# Reading a binder interface on a DUF4249 domain-containing protein, one edit at a time

Problem: What is the target, and how does the starting binder sit on it?

Solution: The target is a DUF4249 domain-containing protein from Flavobacteriaceae, and the sequence shown may be one domain of it.

Target sequence: MKPINQISIYILVSLMLASCTTEIPNDINFEPQVFISGAITDEKEYVTIKIQRTVPVNNLGNDPINNAQISLYTKNVSGDRELVTSSFNSAEGIYKSSEMITSIVGNTYWIEIQLADGTFFKSDEEVLKEKIIISDVELTYDYNRVTFADPVDDANFYLISLKVIDHQDPDPEKFSKTLGLTNDVLFNGSDKATFDDSYHLYGTPRNLDVHVSISNLNFNTYQYYLNQLDQYEAQIGIGVEEGTNDIGLLFLPPPPNLIGNIMNMTTNTRALGFFGVQNTTKFVKTY

The binder is a minibinder of 83 residues.

Starting binder sequence: GVKFKVLKKRPRKIDDYLIVNLLLEAENGILFRLRISVEPDDDDIDALEEGKSFNLSRYYSDDDSDRLYKIENDGDEEIRERR

Folding the sequences together gives this model.
Amino acid sequence: MKPINQISIYILVSLMLASCTTEIPNDINFEPQVFISGAITDEKEYVTIKIQRTVPVNNLGNDPINNAQISLYTKNVSGDRELVTSSFNSAEGIYKSSEMITSIVGNTYWIEIQLADGTFFKSDEEVLKEKIIISDVELTYDYNRVTFADPVDDANFYLISLKVIDHQDPDPEKFSKTLGLTNDVLFNGSDKATFDDSYHLYGTPRNLDVHVSISNLNFNTYQYYLNQLDQYEAQIGIGVEEGTNDIGLLFLPPPPNLIGNIMNMTTNTRALGFFGVQNTTKFVKTY
Amino acid sequence: GVKFKVLKKRPRKIDDYLIVNLLLEAENGILFRLRISVEPDDDDIDALEEGKSFNLSRYYSDDDSDRLYKIENDGDEEIRERR
């Protein structure tokens, strides 16, 4: 067997996909950069941060950073600053808080990261917004529709995921869908805002679970996710929301040059990656 | 409606249709992503060139199955969102 021939096929396909974009890095001049990715996604969870170095486009592996020190901080509405935790367990560049973290709506959150070589990173501060109220989920022949209350705030930004699990099918999860990224620019303040996904239901629904999540995003989180999707679509030429769930959007391979809200405090420059603060409402309707 | 400027337009031909991924910017700087389906020779997408602006409204068709967008201009054009 010739595993080198299989590797050559992967490299060729990657190069052909990369040749459809103008942002393919030159391998001769590749310089690894630190990439930091993570988020608060709920009011009670284990917080996960991923730290790695970028790799060339033709590399199928990753370059994890395993010996960083991470501190999660909060600031309440009175301006009092507090360490939430610095206790994280790491494996393969993934840092998970040792304890479940309770996050408070209205507080701001940020991370500080120190690498073993002393390089120091800090994210921007982001507020934990309230959970979005889901009032209805409707599965019909033509659509799967989520109805929710859009707050009267100046602007709201949403990551919406909808997934149908068909327990009668031999592959119950074969239709896993992400509704995508949106905002309330066209419907601000409606208590009957809707988001639709196409789903063809034959007959009366039964033995189905419809899983919905709506994440209430900060503006900068929405912009980062949207730019991430835009760059991914430019690289592969297909819509990312097709067949992508909401977790997949957050953990796509790091695009080259996508700068978020992380500051390298040692060099006073922006770093690759993002730390988000979002609040997720989950709803399950059973038929 | 809301006024948008087209920042990026990425057309792709799939089967008998042209699928167009649009990145739009509202006047307040909010980005909005819209994916539409048109016939390959449809002149209506000429209003959607990068750097051009238009007003957009969102509504549902009377037969309830499609999410529609209306470009508000002299001739009022309808665009069907691709799901």

All structures and outcomes here are computed, not measured: each effect comes from comparing modelled interfaces.

In the starting model, the binder lays several strands against the target. On strand 1, binder Lys8 and Arg10 form salt bridges with target Asp230, and on strand 3 binder Arg33 pairs with target Glu233. These acids lie on a target helix. Nearby, binder Leu31 rests on target Gln223 and Leu226, while its backbone hydrogen-bonds to target Asn183 and Tyr222. A greasy patch forms where binder Val2, Phe32, Arg58 and Tyr69 meet target Leu186, and binder Ile30 reaches target Phe157. Binder Arg58 and Tyr60 also hydrogen-bond at target Thr194.

Each variant below is one edit to the incumbent, the best design so far.

## 1. p.Arg67Ser

Problem: Binder residue 67 lies in a loop. What happens when its long, positively charged side chain becomes a small, neutral, polar one?

Solution: Predicted binding is essentially unchanged, so the incumbent keeps Arg67. The arginine only grazes target Phe195 and Asp196, and the serine only grazes target Arg145 and Thr194. Elsewhere, binder Phe32 picks up a contact with target Asn183. With so little contact at stake on either side, a small effect is unsurprising.

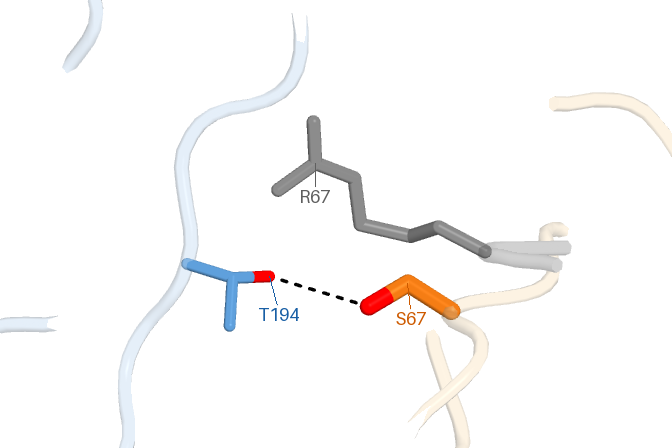
Close-up of p.Arg67Ser, with the old binder laid onto the new pose: old side chain gray, new one orange, and target residue Thr194 blue. Each close-up shows one of several predicted models, with close polar atoms joined by dashes; some don't hold up in repeat predictions, and the text doesn't count them.

## 2. p.Arg10Asn

Problem: Binder residue 10 is on strand 1. Can asparagine, which is shorter and uncharged but still polar, stand in for arginine?

Solution: Predicted affinity falls, and the edit is dropped. In the incumbent, Arg10 forms a salt bridge with target Asp230 and rests against target Ala234. The model of the variant is too uncertain to show what Asn10 touches instead. The likely reason for the fall is lost charge, since asparagine cannot form a salt bridge with an acid.

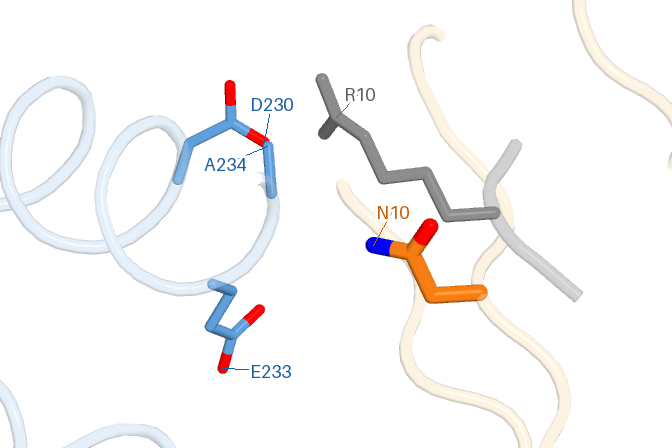
Close-up of p.Arg10Asn, with target residues Asp230, Glu233 and Ala234.

## 3. p.Tyr69Leu

Problem: Binder residue 69 is on strand 5. Is a greasy side chain enough here, or does the aromatic ring matter?

Solution: The edit is predicted to be damaging, and Tyr69 stays. The tyrosine lies against target Leu186. No reliable placement emerges for Leu69, so its contacts cannot be compared. Leucine is also hydrophobic, which suggests that the size or aromatic character of tyrosine contributes something leucine does not replace.

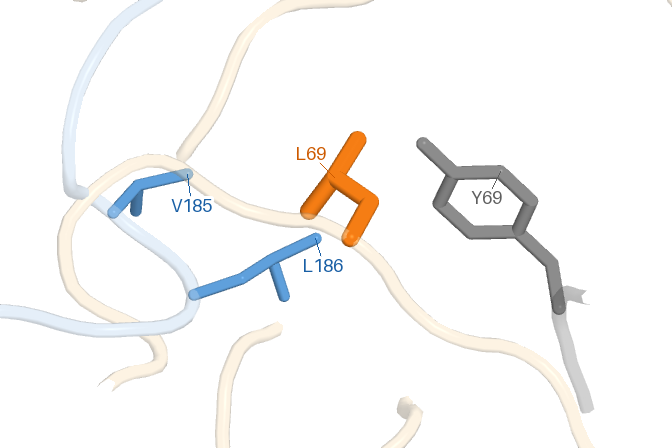
Close-up of p.Tyr69Leu, with the variant laid onto the earlier design's pose and target residues Val185 and Leu186 drawn.

## 4. p.Arg10Val

Problem: Back at binder residue 10 on strand 1, what if the arginine becomes a small, purely hydrophobic valine?

Solution: Predicted binding is greatly reduced, and the incumbent is again retained. Arg10 starts with its salt bridge to target Asp230 and its contact with target Ala234, while the model gives no dependable position for Val10. Valine has neither charge nor polarity to offer an acid, which probably explains much of the loss.

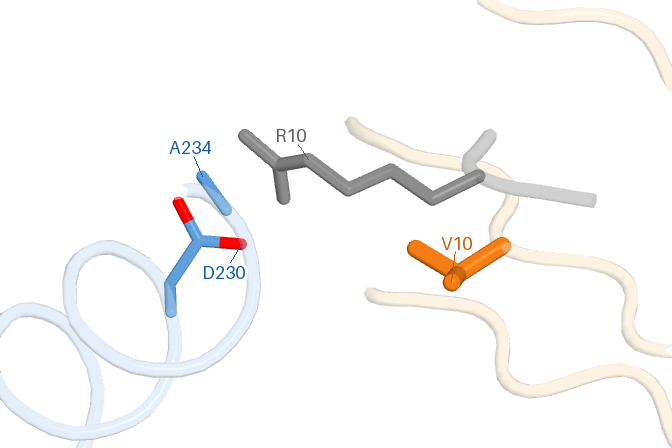
Close-up of p.Arg10Val, with the variant laid onto the earlier design's pose and target residues Asp230 and Ala234 drawn.

## 5. p.Phe4His

Problem: Binder residue 4 is on strand 1. How does the interface respond when phenylalanine gives way to histidine, an aromatic but more polar residue?

Solution: Predicted binding is improved, and His4 joins the incumbent. Locally little differs: both side chains lightly touch target Val185 and Leu186. The larger changes lie elsewhere, because the binder shifts on the target. Binder Arg10 gains a salt bridge with target Glu233 but loses its contact with Ala234. Binder Ile30 now meets target Asn183 and Val185, while binder Arg83 leaves target Ser198. The benefit may therefore come through the new pose, as the contacts of residue 4 do not explain it.

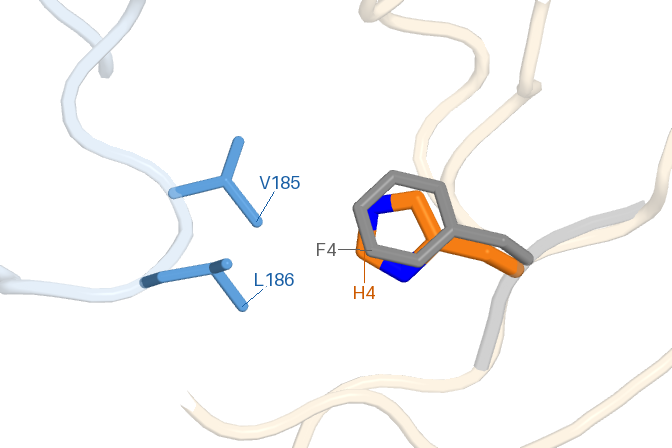
Close-up of p.Phe4His, with target residues Val185 and Leu186.

## 6. p.Leu31Gln

Problem: Binder residue 31 is on strand 3, in the middle of the interface. Can a polar glutamine replace a greasy leucine there?

Solution: The swap is predicted to be advantageous, and Gln31 is carried forward. The backbone of residue 31 hydrogen-bonds to target Asn183 and Tyr222 both before and after. What changes is the side chain, which trades a nonpolar contact with target Gln223 for a hydrogen bond to it. Polar meeting polar is a plausible source of the gain. Around it, binder Arg10 regains target Ala234 and binder Arg12 gains target Gly237, while Arg10 gives up Glu233 and binder Arg35 leaves target Val240.

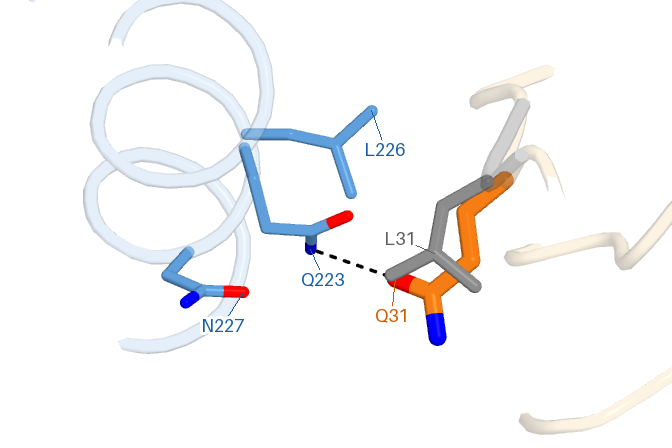
Close-up of p.Leu31Gln, with target residues Gln223, Leu226 and Asn227.

## 7. p.Gln31Val

Problem: With glutamine now at binder residue 31, what does a compact hydrophobic valine do in its place?

Solution: Predicted affinity falls sharply, so Gln31 remains. The backbone hydrogen bonds to target Asn183 and Tyr222 survive, but the side chain exchanges its hydrogen bond to Gln223 for a contact with target Leu226. The pose also moves. Binder Arg12 loses target Gly237 and Ile238, and binder Arg58 loses its hydrogen bond to the backbone of Thr194. Binder Asp66 gains a hydrogen bond to Thr194 but comes close to target Asp196, a like charge. Losing the polar partner for Gln223 likely contributes, alongside the shift.

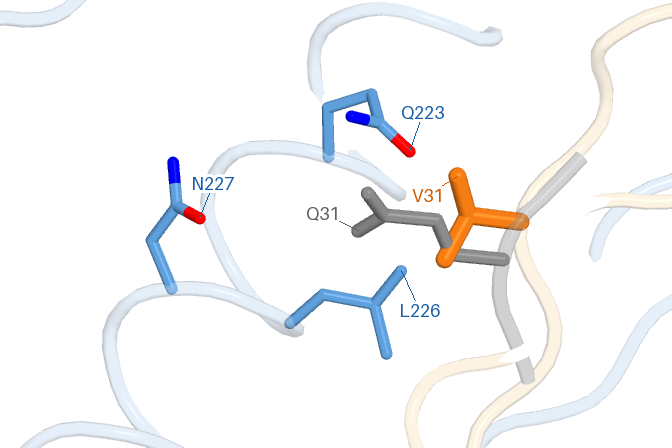
Close-up of p.Gln31Val, with target residues Gln223, Leu226 and Asn227.

## 8. p.Phe32Tyr

Problem: Binder residue 32 is also on strand 3. Does adding a hydroxyl group to its aromatic ring make a difference?

Solution: Yes: predicted binding is much reduced, and Phe32 is kept. Yet the local change is modest. Phe32 lightly touches target Thr182, Asn183, Tyr222 and Leu226, and Tyr32 swaps Thr182 for Leu186. Binder Leu56 loses its contact with Leu186, while binder Arg33 gains one with Leu226. These contacts do not fully account for so large a drop.

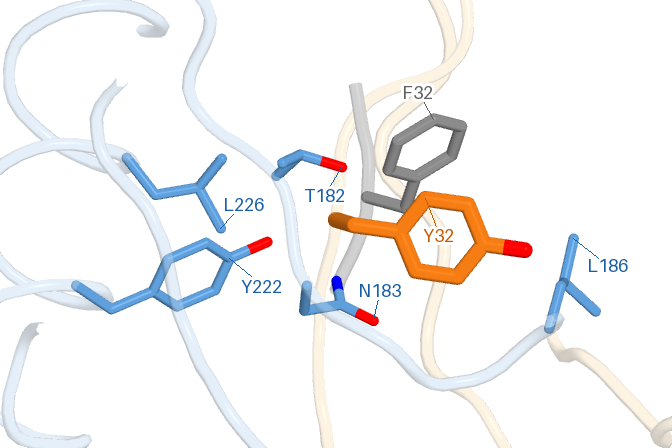
Close-up of p.Phe32Tyr, with target residues Thr182, Asn183, Leu186, Tyr222 and Leu226.

## 9. p.Asp66Arg

Problem: Binder residue 66 is in a loop. What follows from reversing its charge, from negative to positive?

Solution: Predicted affinity rises, and Arg66 enters the incumbent. Asp66 has no steady contact with the target. Arg66 lies against target Arg145 and Asp196, and its backbone hydrogen-bonds to Asp196. After a shift in pose, binder Arg67 reaches target Ser198, and binder Arg82 meets Phe195 and hydrogen-bonds to the backbone of Asp196. In exchange, binder Arg12 loses Gly237 and Ile238. A positive charge probably suits the neighborhood of Asp196, even though nearby Arg145 carries the same charge.

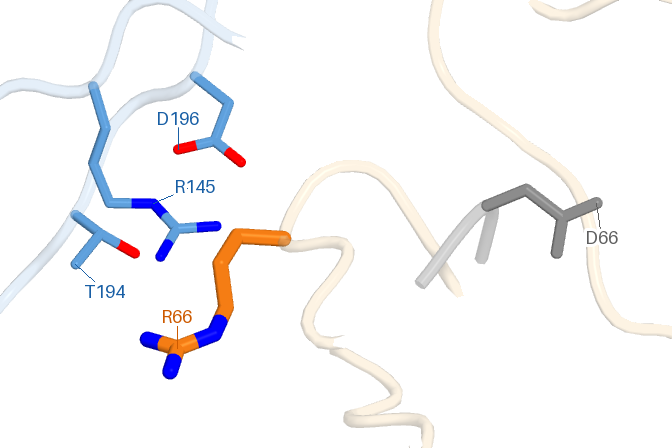
Close-up of p.Asp66Arg, with the old binder laid onto the new pose and target residues Arg145, Thr194 and Asp196 drawn.

## 10. p.Leu56Val

Problem: Binder residue 56 is on strand 4. Does trimming leucine to valine, which is still hydrophobic, matter?

Solution: Predicted binding is reduced, and Leu56 stays. Its firm contact with target Leu186 becomes a slight one, as might be expected of a smaller side chain. Other changes cut both ways. Binder Arg10 gains a salt bridge with Glu233, binder Arg58 gains Phe187, and the backbone of binder Arg67 hydrogen-bonds to Asp196. However, Arg67 loses Ser198, and binder Arg82 loses both Phe195 and the backbone of Asp196.

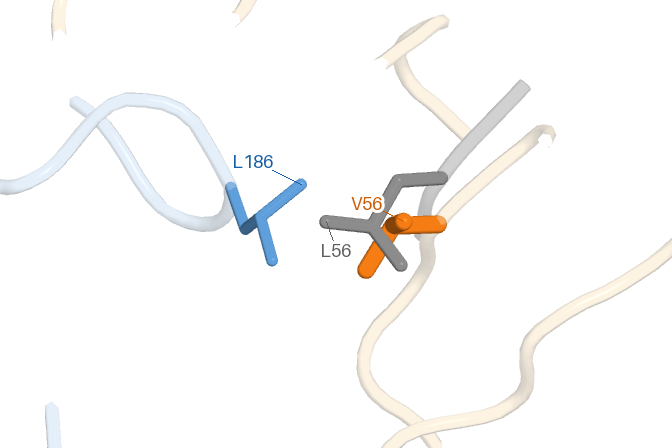
Close-up of p.Leu56Val, with target residue Leu186.

## 11. p.Arg83Phe

Problem: Binder residue 83 is the last in the chain. What if its charged side chain becomes a large aromatic one?

Solution: The edit is predicted to be tolerated, with no real gain or loss, and the incumbent keeps Arg83. Neither side chain holds a steady contact with the target, which fits the flat result. The one change noted is at binder Gln31, which now also touches target Leu226.

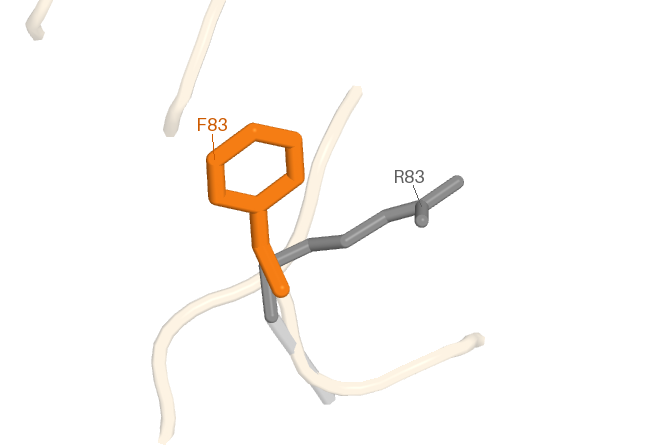
Close-up of p.Arg83Phe, with no target residue close enough to be drawn.

## 12. p.His4Val

Problem: Binder residue 4 is now histidine. How does a small hydrophobic valine compare?

Solution: It is predicted to be strongly damaging, so His4 holds its place. The histidine's light touches on target Val185 and Leu186 disappear, and the pose shifts. Binder Ile30 loses Asn183, the backbone of binder Gln31 loses its hydrogen bond to Asn183, and binder Arg58 loses one to Thr194. Since His4 itself touches so little, much of the damage may come through this wider rearrangement.

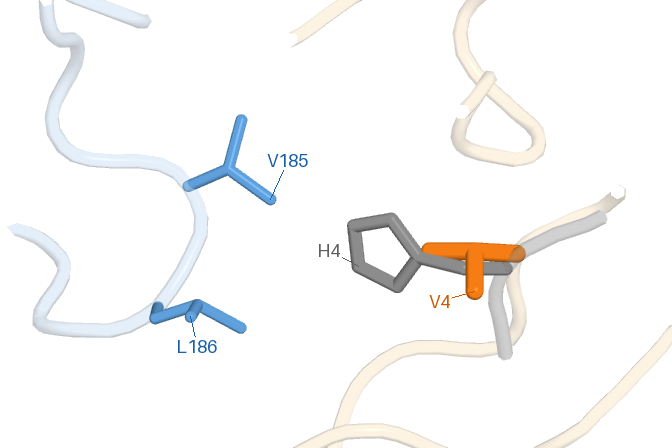
Close-up of p.His4Val, with target residues Val185 and Leu186.

## 13. p.Lys8Phe

Problem: Binder residue 8 is on strand 1. Can a bulky aromatic side chain take over from a lysine?

Solution: Predicted affinity drops steeply, and Lys8 is retained. The lysine contacts target Asp230 and forms a salt bridge with it. Phe8 cannot be placed with confidence, so any new contacts are unknown. Phenylalanine has no charge with which to answer the aspartate, a likely cause of the loss.

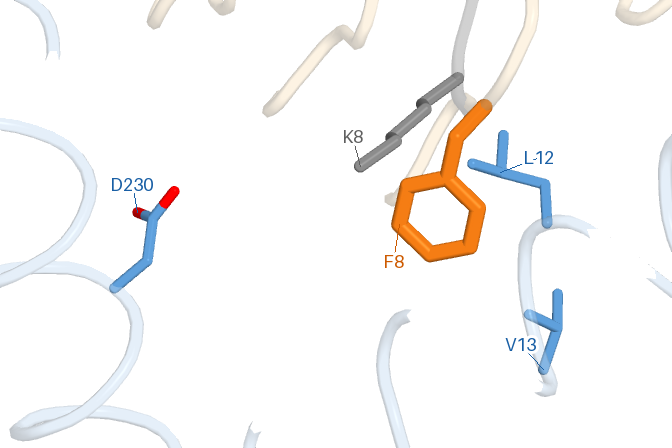
Close-up of p.Lys8Phe, with target residues Leu12, Val13 and Asp230.

## 14. p.Ile30Phe

Problem: Binder residue 30 is on strand 3. Would a larger hydrophobic side chain serve better than isoleucine?

Solution: No: predicted binding is reduced, and Ile30 stays. Ile30 touches target Phe157, Asn183 and Val185. Phe30 keeps Phe157 and Val185, adds Ala155 and Phe219, and gives up Asn183. The pose shifts as well: binder Ala26 gains Val185, but binder Arg58 loses its hydrogen bond to the backbone of Thr194, and binder Arg67 loses Ser198. The bulkier ring may gain its extra contacts at the expense of the surrounding fit.

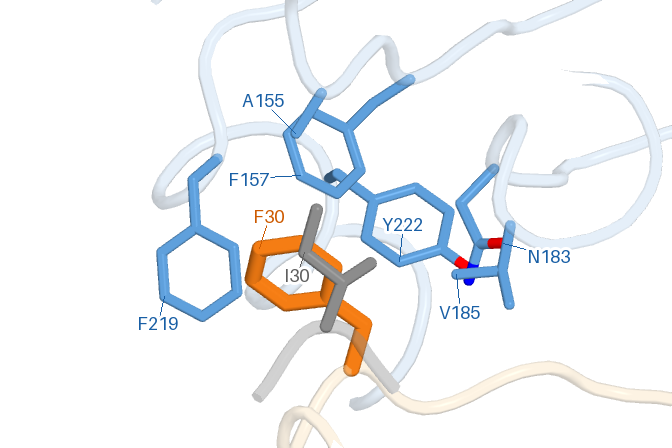
Close-up of p.Ile30Phe, with target residues Ala155, Phe157, Asn183, Val185, Phe219 and Tyr222.

## The overall best design

Problem: Which design finishes ahead, and what sets it apart?

Solution: The best design carries p.Phe4His/p.Leu31Gln/p.Asp66Arg, and its predicted binding is far better than that of the starting binder. Its interface is modelled with confidence.

Final binder sequence: GVKHKVLKKRPRKIDDYLIVNLLLEAENGIQFRLRISVEPDDDDIDALEEGKSFNLSRYYSDDDSRRLYKIENDGDEEIRERR

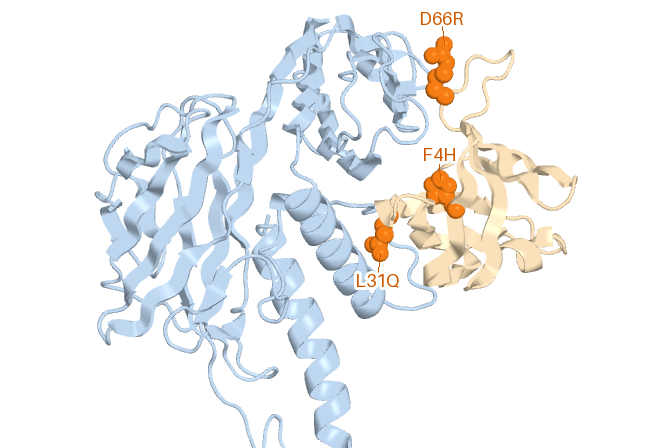
The whole final complex, with the target pale blue, the binder pale orange, and side chains that differ from the start shown as orange spheres.

## What this target wants from a binder

Problem: Which positions carry the interface, and what does each need?

Solution: The predictions favor positive charge facing the target's acidic helix. Binder Lys8 and Arg10 both pair with Asp230, and every uncharged replacement tried at either position is predicted to weaken binding. Binder Arg33 pairs with Glu233 and Asp246 in the final model, but no edit tests it.

At binder residue 31, the predictions favor a polar side chain that can hydrogen-bond to Gln223: glutamine outranks both leucine and valine. Around target Val185 and Leu186, they favor keeping well-fitted hydrophobic and aromatic groups, namely Ile30, Phe32, Leu56 and Tyr69. Trimming, enlarging or adding polarity there is predicted to cost affinity, though the reason at Phe32 remains unclear. Histidine is preferred at residue 4 over phenylalanine and valine, again without a clear explanation from its own contacts.

Near target Asp196, arginine at binder residue 66 is favored over aspartate. Residues 67 and 83 look more forgiving, but Arg67 was tested before the pose shift that brought it to Ser198, so its tolerance may not carry over to the final design.

The main things to avoid, on these predictions, are removing positive charge beside Asp230, placing valine at residue 31 or 4, and assuming that more hydrophobic contact always means stronger binding.